The target was the archaeal large ribosomal subunit protein eL33.

Target sequence: MRGIVISYRRGKHTQNNYQVIVQPENVFDKKEASKLVGKKVIWKSPTGKTFVGVITAPHGNKGKVRVRFRKGVPGQMLGKLVTIQ

Starting antibody Fv, numbered sequentially along each chain: VH: EVQLVQSGAEVKKPGSSVKVSCKASGYNFRNYYISWVRQAPGQGLEWMGEIAPKSGTPYYAQKFQGRVTITADESTSTAYMELSSLRSEDTAVYYCARKDQFLLALDYWGQGTLVTVSS VL: NFMLTQPHSVSESPGKTVTISCTRSSGDITSAFVQWYQQRPGSAPTTVIYRGNQRPSGVPDRFSGSIDSSSNSASLTISGLKTEDEADYYCQSSEDETDDPVFGGGTKLTVL

Predicted structure:
């Protein structure tokens, strides 16, 4: 399934824990978004480097999700497609 | 080929209700929000609310909470907006528009429905 | 709860370039995508820019959009102005948590 990166969130505890907000394709409410918690989110940079994150929670009421990456993600991820597995 | 066709103009008295329809064609109705935006004469665009037809869940602007009801019927590919307790300030053109989750834009608009509230 | 502020009007001669600003009052302009709509008198709005700088199919490349984080603003730039570009222009962003659309006040573009 695909999603799009909508925005960045800073982790509450450290600058090295980056979270992003993702809109999964055709997911419109919190109930559907909740079913995606625990799934992996994969983004491949233009240079071929792979970033893997995990959906941690729903975000808001319109089907968005919070995704945590282990390492800081580059700013070029904003507005890009990701894969949700 | 995407089209949103709205119901015709209405003249209403204060205290009454109006229900505007928005019939969609040329795309998969359930996969896009329908947003409702109004424009008073000589004024800007004002978002009222929207609905995701797949879930049936409406979302309302705080200003209209309690007066607006937005619904969708997948079988007819039609969205509805009902505004109650009409006042003269509700005189406006009411638009429906399709919202794409990935474009994040109101990419197709209906032709508008003039609602005039007068005594 | 933020506002988007646009100039009330702008004008320029045919063939020239105009820029319409859209300034966000609180929070970060980059926290949500910005769209631009064109509205001619008596007509419904149409999209000319989405996601800050993308053009829908059929919109001429003389329309461009940009985001400036330092001024907390978005801009619509129209080069090679034509008389047909005379219209009202609205920017639109979204609330951070709810994705509720927020419109700017609109700008009347006059082509003299």
């Amino acid at each position: 399934m695909r999603g799009i990166v909508i925005s960045y969130r800073r982790g509450k505890h450290t600058q090295n824990n980056y979270q992003v907000i993702v809109q999964p394709e055709n997911v419109f409410d919190k109930k559907e978004a909740s079913k995606l918690v625990g799934k992996k989110v994969i983004w491949k940079s233009p240079t071929g480097k792979t970033f893997v994150g995990v959906i941690t929670a729903p975000h808001g009421n319109k089907g968005k999700v919070r995704v945590r990456f282990r390492k800081g993600v580059p700013g070029q991820m904003l507005g890009k497609l990701v894969t949700i597995q | 080929e995407v089209q949103l066709v709205q119901s015709g103009a209405e003249v209403k008295k204060p205290g009454s209700s109006v229900k505007v329809s928005c019939k969609a064609s040329g795309y998969n109705f359930r996969n896009y929000y329908i947003s409702w935006v109004r424009q008073a004469p000589g004024q800007g665009l004002e978002w009222m609310g929207e609905i995701a037809p797949k879930s049936g869940t409406p979302y309302y602007a705080q200003k209209f909470q309690g007066r607006v009801t937005i619904t969708a019927d997948e079988s007819t590919s039609t969205a509805y907006m009902e505004l109650s307790s009409l006042r003269s300030e509700d005189t406006a053109v009411y638009y429906c528009a399709r919202k794409d989750q990935f474009l994040l834009a109101l990419d197709y608009w209906g032709q508008g429905t003039l609602v005039t509230v007068s005594s | 709860n933020f506002m988007l502020t646009q100039p009330h009007s702008v004008s320029e001669s045919p063939g020239k370039t105009v820029t319409i600003s859209c300034t966000r009052s609180s929070g970060d302009i980059t926290s949500a995508f910005v769209q631009w709509y064109q509205q001619r008198p008596g007509s419904a709005p149409t999209t000319v820019i989405y996601r800050g700088n993308q053009r829908p199919s059929g919109v001429p490349d003389r329309f461009s959009g940009s985001i400036d984080s330092s001024s907390n603003s978005a801009s619509l730039t129209i080069s090679g102005l034509k008389t047909e570009d005379e219209a009202d222009y609205y920017c639109q962003s979204s609330e951070d948590e709810t994705d509720d659309p927020v419109f700017g006040g609109g700008t009347k573009l006059t082509v003299l």

All structures and changes in binding were predicted by computation, and none was confirmed by measurement.

## Variant 1

The starting design, the first reference, received heavy-chain K54T and light-chain D99Y. Lys54 had formed a salt bridge with target Glu32, rested against Phe28 and hydrogen-bonded to the Asn26 backbone, while Asp99 had paired with target Lys64.

The variant was predicted to bind less avidly and was dropped. Tyr99 met target Ile6, Ser7 and Lys64, but Thr54 only grazed target Phe28. The new contacts apparently could not repay the loss of both salt bridges.

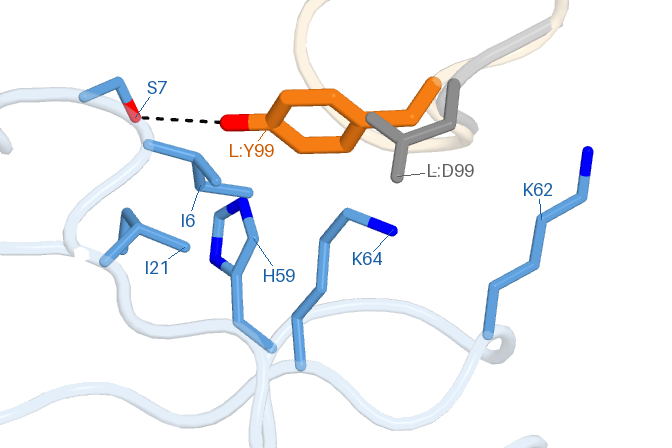
Light-chain D99Y near target Ile6, Ser7 and Lys64, with the old side chain gray, the new one orange and target residues blue. Throughout, dashed lines are the polar contacts of just the one model drawn; only those that persist from model to model count as bonds in the text.

## Variant 2

Heavy-chain F102S/L104I was combined with light-chain T30S/D99G. Phe102 had covered target Gly3, Ile4, Glu25 and Leu81, Leu104 had grazed target Ile6, and Asp99 had paired with target Lys64. Thr30 had no lasting contact.

Here the substitutions lowered predicted binding sharply and were discarded. No reliable bound structure emerged, though removing a broad hydrophobic contact together with a salt bridge was a plausible cause.

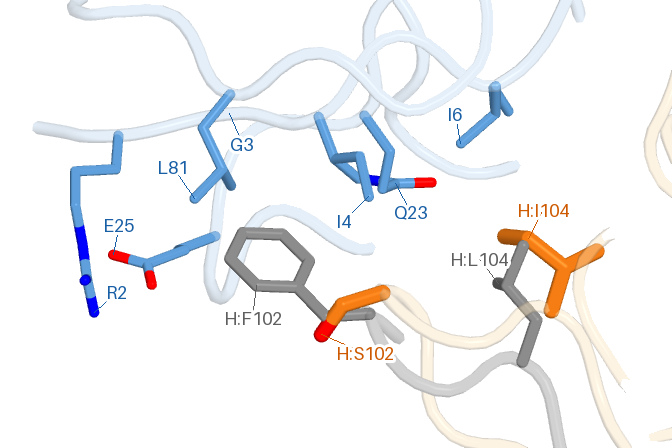
Heavy-chain F102S/L104I near target Ile4, Ile6, Glu25 and Leu81.

## Variant 3

Light-chain S31L replaced a serine that had lightly touched target Ser7.

The change ranked as an upgrade to predicted binding and became the reference. Leu31 itself still only brushed target Ser7. Elsewhere, light-chain Phe33, Asp96 and Asp99 gained contacts with target Leu78, His59 and Lys62, respectively, suggesting an indirect effect on how the loops sat.

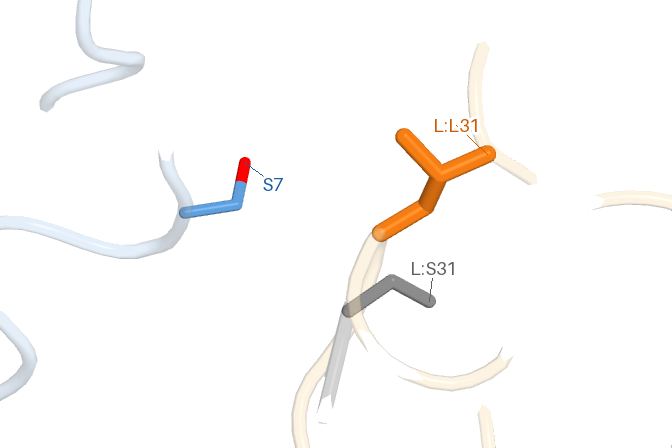
Light-chain S31L beside target Ser7.

## Variant 4

Light-chain T98S altered a CDR-L3 residue whose backbone had hydrogen-bonded to target Lys62.

According to the model, it likely had little effect on binding, and the reference stood. Ser98 kept the bond, as expected for a main-chain interaction. A new salt bridge between light-chain Glu97 and target Arg66 brought no evident benefit.

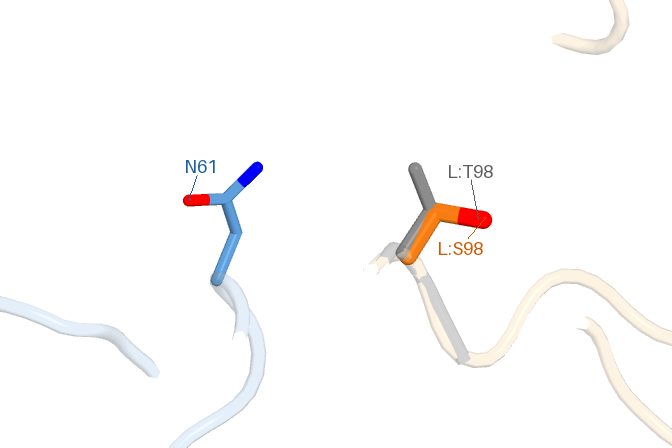
Light-chain T98S beside target Asn61.

## Variant 5

Heavy-chain N31P replaced a CDR-H1 asparagine that had skimmed target Asn26 and Phe28.

The predicted affinity roughly equalled that of the reference, which was retained. Pro31 made the same faint contacts. Heavy-chain Tyr33 lost its hydrogen bond to target Lys62, and heavy-chain Lys54 its bridge to target Glu32, so the contacts did not explain this tolerance.

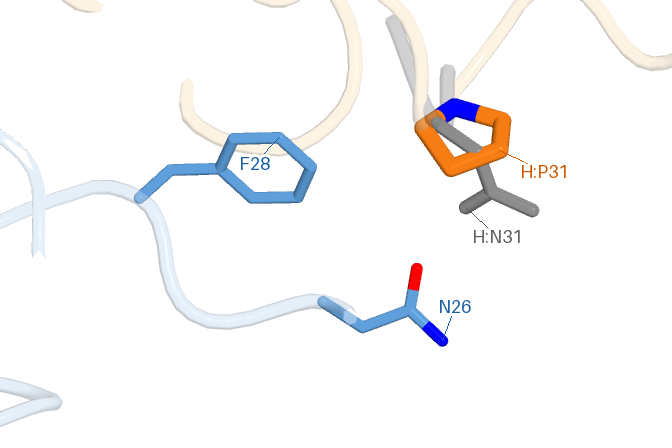
Heavy-chain N31P beside target Asn26 and Phe28.

## Variant 6

Heavy-chain F102M was paired with light-chain S94E. Phe102, in CDR-H3, had lain across target Arg2, Gly3, Ile4, Glu25 and Leu81, whereas Ser94, in CDR-L3, had no stable partner.

The variant was expected to bind more avidly and became the reference. Met102 kept target Gly3, Ile4 and Glu25, and Glu94 formed a salt bridge with target Lys64. Nearby hydrogen bonds shifted from light-chain Asp96 and Thr98 to Asp99. The added charge pair plausibly helped, although neither substitution was tested alone.

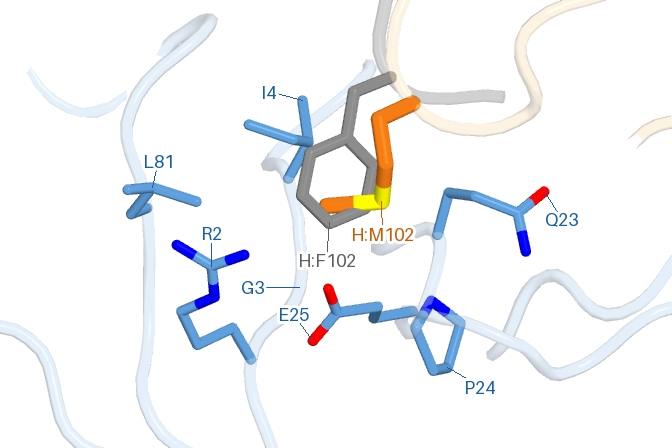
Heavy-chain F102M near target Gly3, Ile4, Glu25 and Leu81.

## Variant 7

Heavy-chain S55N accompanied light-chain F33L/D99Q/D100Y. Ser55 had brushed target Asp29, and Phe33 had leaned on target Ile6. Asp99 and Asp100 had formed salt bridges with target Lys64 and Lys62, respectively.

Here computed binding fell, and the variant was rejected. Asn55 hydrogen-bonded to target Asp29, and Leu33 moved to target Leu78 and Gly79. Gln99 and Tyr100 still touched the lysines but offered no countercharge, and light-chain Glu94 also lost its bridge. Poorer charge complementarity was the likely cost.

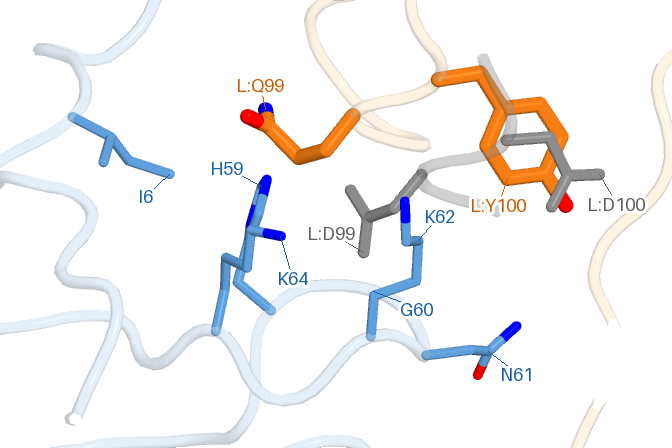
Light-chain D99Q/D100Y near target Asn61, Lys62 and Lys64.

## Variant 8

Light-chain A32G/G52N changed an alanine that had grazed target Ile6 and a CDR-L2 glycine without persistent contact.

The pair amounted to a downgrade in predicted binding and was not kept. Neither new residue engaged the target, and light-chain Asp99 lost its bond to the backbone of target Asn61. Adding one glycine and removing another may have altered the loops' preferred shapes.

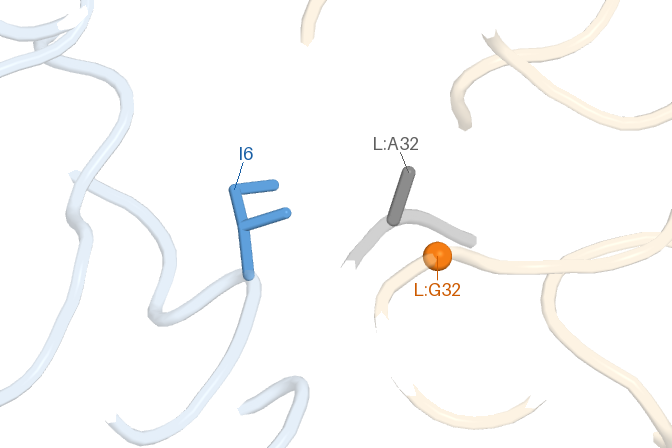
Light-chain A32G beside target Ile6.

## Variant 9

Heavy-chain Y32W/L104W introduced two tryptophans. Tyr32 had lightly touched target Phe28, and Leu104 had rested against target Ile6.

The model indicated greatly diminished binding, and the reference stood. Trp32 remained peripheral, while Trp104 left target Ile6 for Lys62 and Lys64. Heavy-chain Gln101 lost its packing against target Gln23, and light-chain Asp99 a hydrogen bond to target Lys62. The large ring at position 104 may have crowded the lysine site.

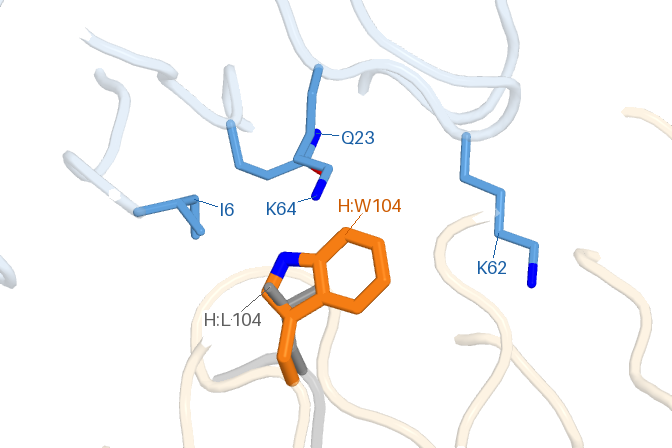
Heavy-chain L104W among target Ile6, Gln23, Lys62 and Lys64.

## Variant 10

Heavy-chain N31S/M102F was joined with light-chain L31S/D99E. Asn31 had skimmed target Asn26 and Phe28, and Met102 had covered target Gly3, Ile4 and Glu25. The Leu31 backbone had bonded to target Ser7, and Asp99 had engaged target Asn61, Lys62 and Lys64.

The computed affinity about matched that of the reference, which stayed. Heavy-chain Ser31 bonded to target Asn26, Phe102 regained target Arg2 and Leu81, and Glu99 preserved the salt bridge. However, the Ser7 bond and the bridge from light-chain Glu94 disappeared, so gains and losses may have cancelled.

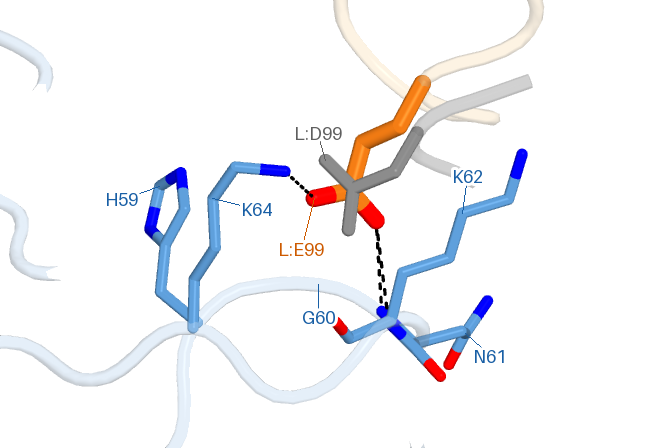
Light-chain D99E near target Asn61, Lys62 and Lys64.

## Variant 11

Light-chain D99E was next made alone. The aspartate had paired with target Lys64 and hydrogen-bonded to the backbone of Asn61 and Lys62.

The variant was predicted to bind about as well as the reference and was not adopted. Glu99 maintained these interactions, suggesting that the site accepted an acid of either length.

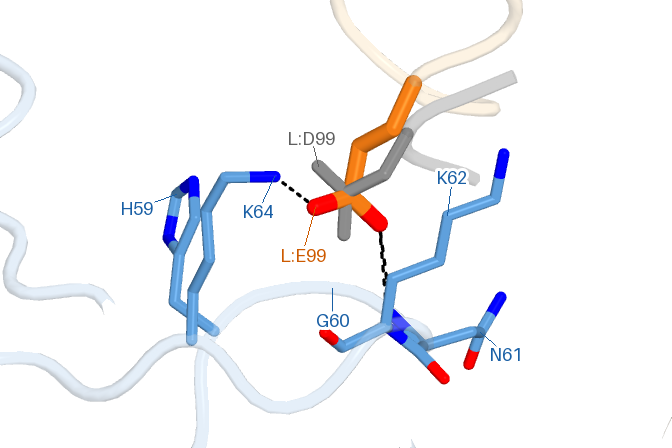
Light-chain D99E beside the target loop from His59 to Lys62, and Lys64.

## Variant 12

Heavy-chain A52N was combined with light-chain D28S/F33L/D99E. Ala52 had sat against target Phe28, Phe33 against target Ile6, and Asp99 against target Asn61, Lys62 and Lys64. Asp28 had no regular partner.

Here the substitutions raised predicted binding, giving a new reference. Asn52 brushed target Phe28 and Asp29, Ser28 brushed target Arg10, and Glu99 kept the salt bridge. Leu33 held target Ile6, now joined by light-chain Thr30 and Ala32. Closer enclosure of that hydrophobic side chain may have outweighed the loss of heavy-chain hydrogen bonds to the target backbone, but no single substitution could be credited.

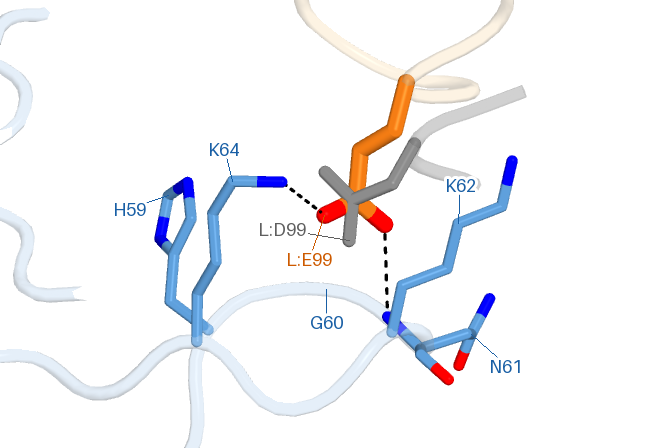
Light-chain D99E with target Asn61, Lys62 and Lys64.

## Variant 13

Heavy-chain N31S was paired with light-chain D96N. Asn31 had only grazed target Phe28, and Asp96 had no consistent contact.

The pair was neutral for modelled binding and was left behind. Ser31 skimmed target Asn26 and Phe28, Asn96 stayed unengaged, and heavy-chain Tyr33 lost its packing against target Lys62. Both substituted positions were probably too peripheral to matter much.

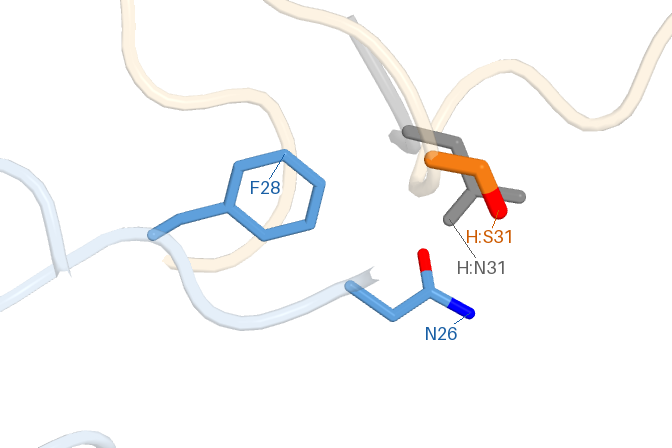
Heavy-chain N31S beside target Asn26 and Phe28.

## Variant 14

Heavy-chain N31Y/Q101W accompanied light-chain A32M/E94D. Gln101 had lain against target Gln23 and Phe28 while hydrogen-bonding to the backbone of Asn26 and Val27. Asn31 had brushed target Phe28, Ala32 had met target Ile6, and Glu94 had paired with target Lys64.

By the model's account, binding likely diminished, and the reference remained. Tyr31 and Met32 packed more extensively, and Trp101 shifted to target Gly3, Ile4, Pro24 and Glu25. Yet the glutamine's hydrogen bonds were gone, and the shorter Asp94 no longer reached its lysine. Added bulk apparently did not replace these polar interactions.

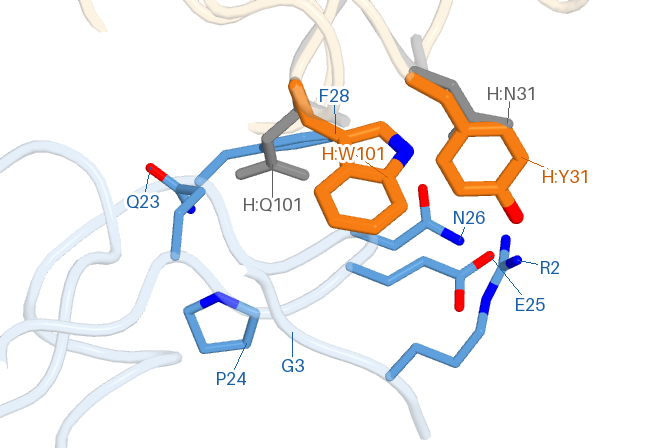
Heavy-chain N31Y/Q101W near target Gln23, Glu25, Asn26 and Phe28.

## Variant 15

Heavy-chain Y33W/N52Y was joined with light-chain R51W/D100Q. Tyr33 had engaged target Phe28 and Lys62, and Asn52 had skimmed target Phe28 and Asp29. Arg51 had contacted target Ile4 and bonded to the Gly79 backbone, while Asp100 had paired with target Lys62.

The predicted affinity trailed that of the reference, which was kept. Trp33 retained most contacts, Tyr52 gained a hydrogen bond to target Glu32, and Trp51 lay against target Ile4 and Leu81 without the backbone bond. Gln100 lost the target altogether. The missing salt bridge probably contributed, though its effect was not isolated.

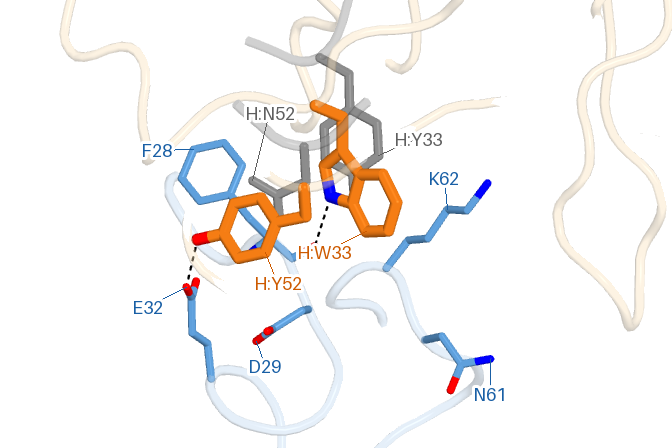
Heavy-chain Y33W/N52Y near target Phe28, Asp29, Glu32 and Lys62.

## Variant 16

Light-chain E99W replaced the glutamate that had paired with target Lys64, leaned on Lys62 and bonded to the Asn61 backbone.

The variant was expected to bind less avidly and was set aside. Trp99 lay against target Ile21, His59 and Lys64 but made neither polar interaction. This single substitution gave the clearest sign that a carboxylate suited the position better than an aromatic ring.

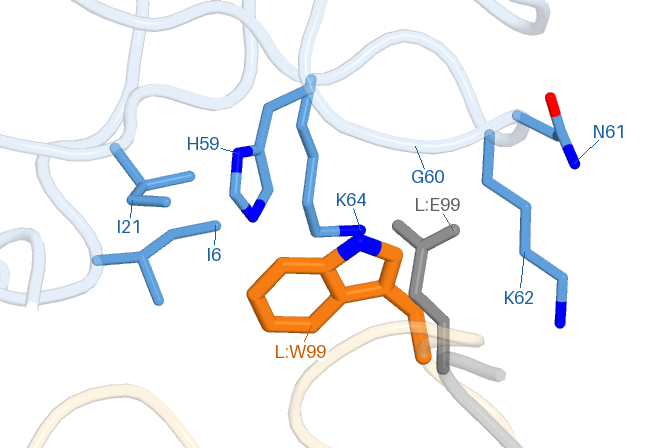
Light-chain E99W among target Ile21, His59, Asn61 and Lys64.

## The resulting design

Variant 12 was the best overall and was predicted to bind far better than the start. It carried heavy-chain A52N/F102M and light-chain D28S/S31L/F33L/S94E/D99E.

Final sequence: VH: EVQLVQSGAEVKKPGSSVKVSCKASGYNFRNYYISWVRQAPGQGLEWMGEINPKSGTPYYAQKFQGRVTITADESTSTAYMELSSLRSEDTAVYYCARKDQMLLALDYWGQGTLVTVSS VL: NFMLTQPHSVSESPGKTVTISCTRSSGSITLALVQWYQQRPGSAPTTVIYRGNQRPSGVPDRFSGSIDSSSNSASLTISGLKTEDEADYYCQSEEDETEDPVFGGGTKLTVL

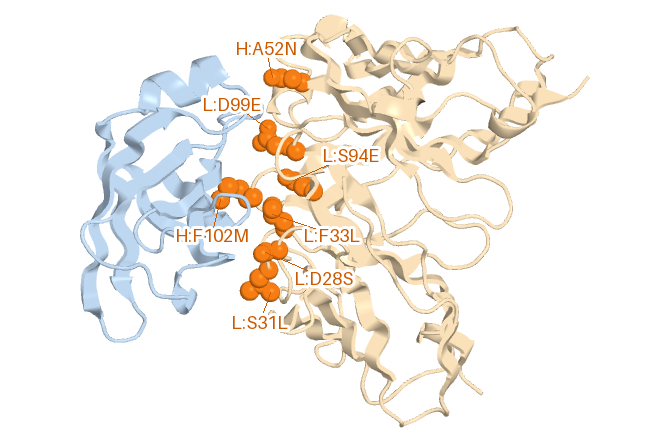
The final complex, with the target pale blue, the binder pale orange and side chains that differ from the start as orange spheres.

The predictions chiefly favored acidic side chains around target Lys62 and Lys64. In the confidently modelled final interface, heavy-chain Glu50 and light-chain Asp100 paired with the former, and light-chain Glu94 and Glu99 with the latter. Either acid served at light-chain position 99, whereas position 94 appeared to need the reach of glutamate. Heavy-chain Lys54 supplied the opposite charge for target Glu32.

They also favored side chains able to hydrogen-bond to the target backbone: heavy-chain Tyr33, Tyr59 and Gln101, and light-chain Arg51. Modest hydrophobic groups suited the target strand bearing Ile4 and Ile6. Methionine or phenylalanine at heavy-chain position 102 covered Ile4, while heavy-chain Leu104 and light-chain Thr30, Ala32 and Leu33 surrounded Ile6.

The predictions disfavored uncharged residues at light-chain positions 99 and 100, serine at heavy-chain position 102, and tryptophan at heavy-chain positions 101 and 104, although most of that evidence came from combined substitutions. Variants that traded salt bridges for aromatic packing were consistently predicted to bind less well.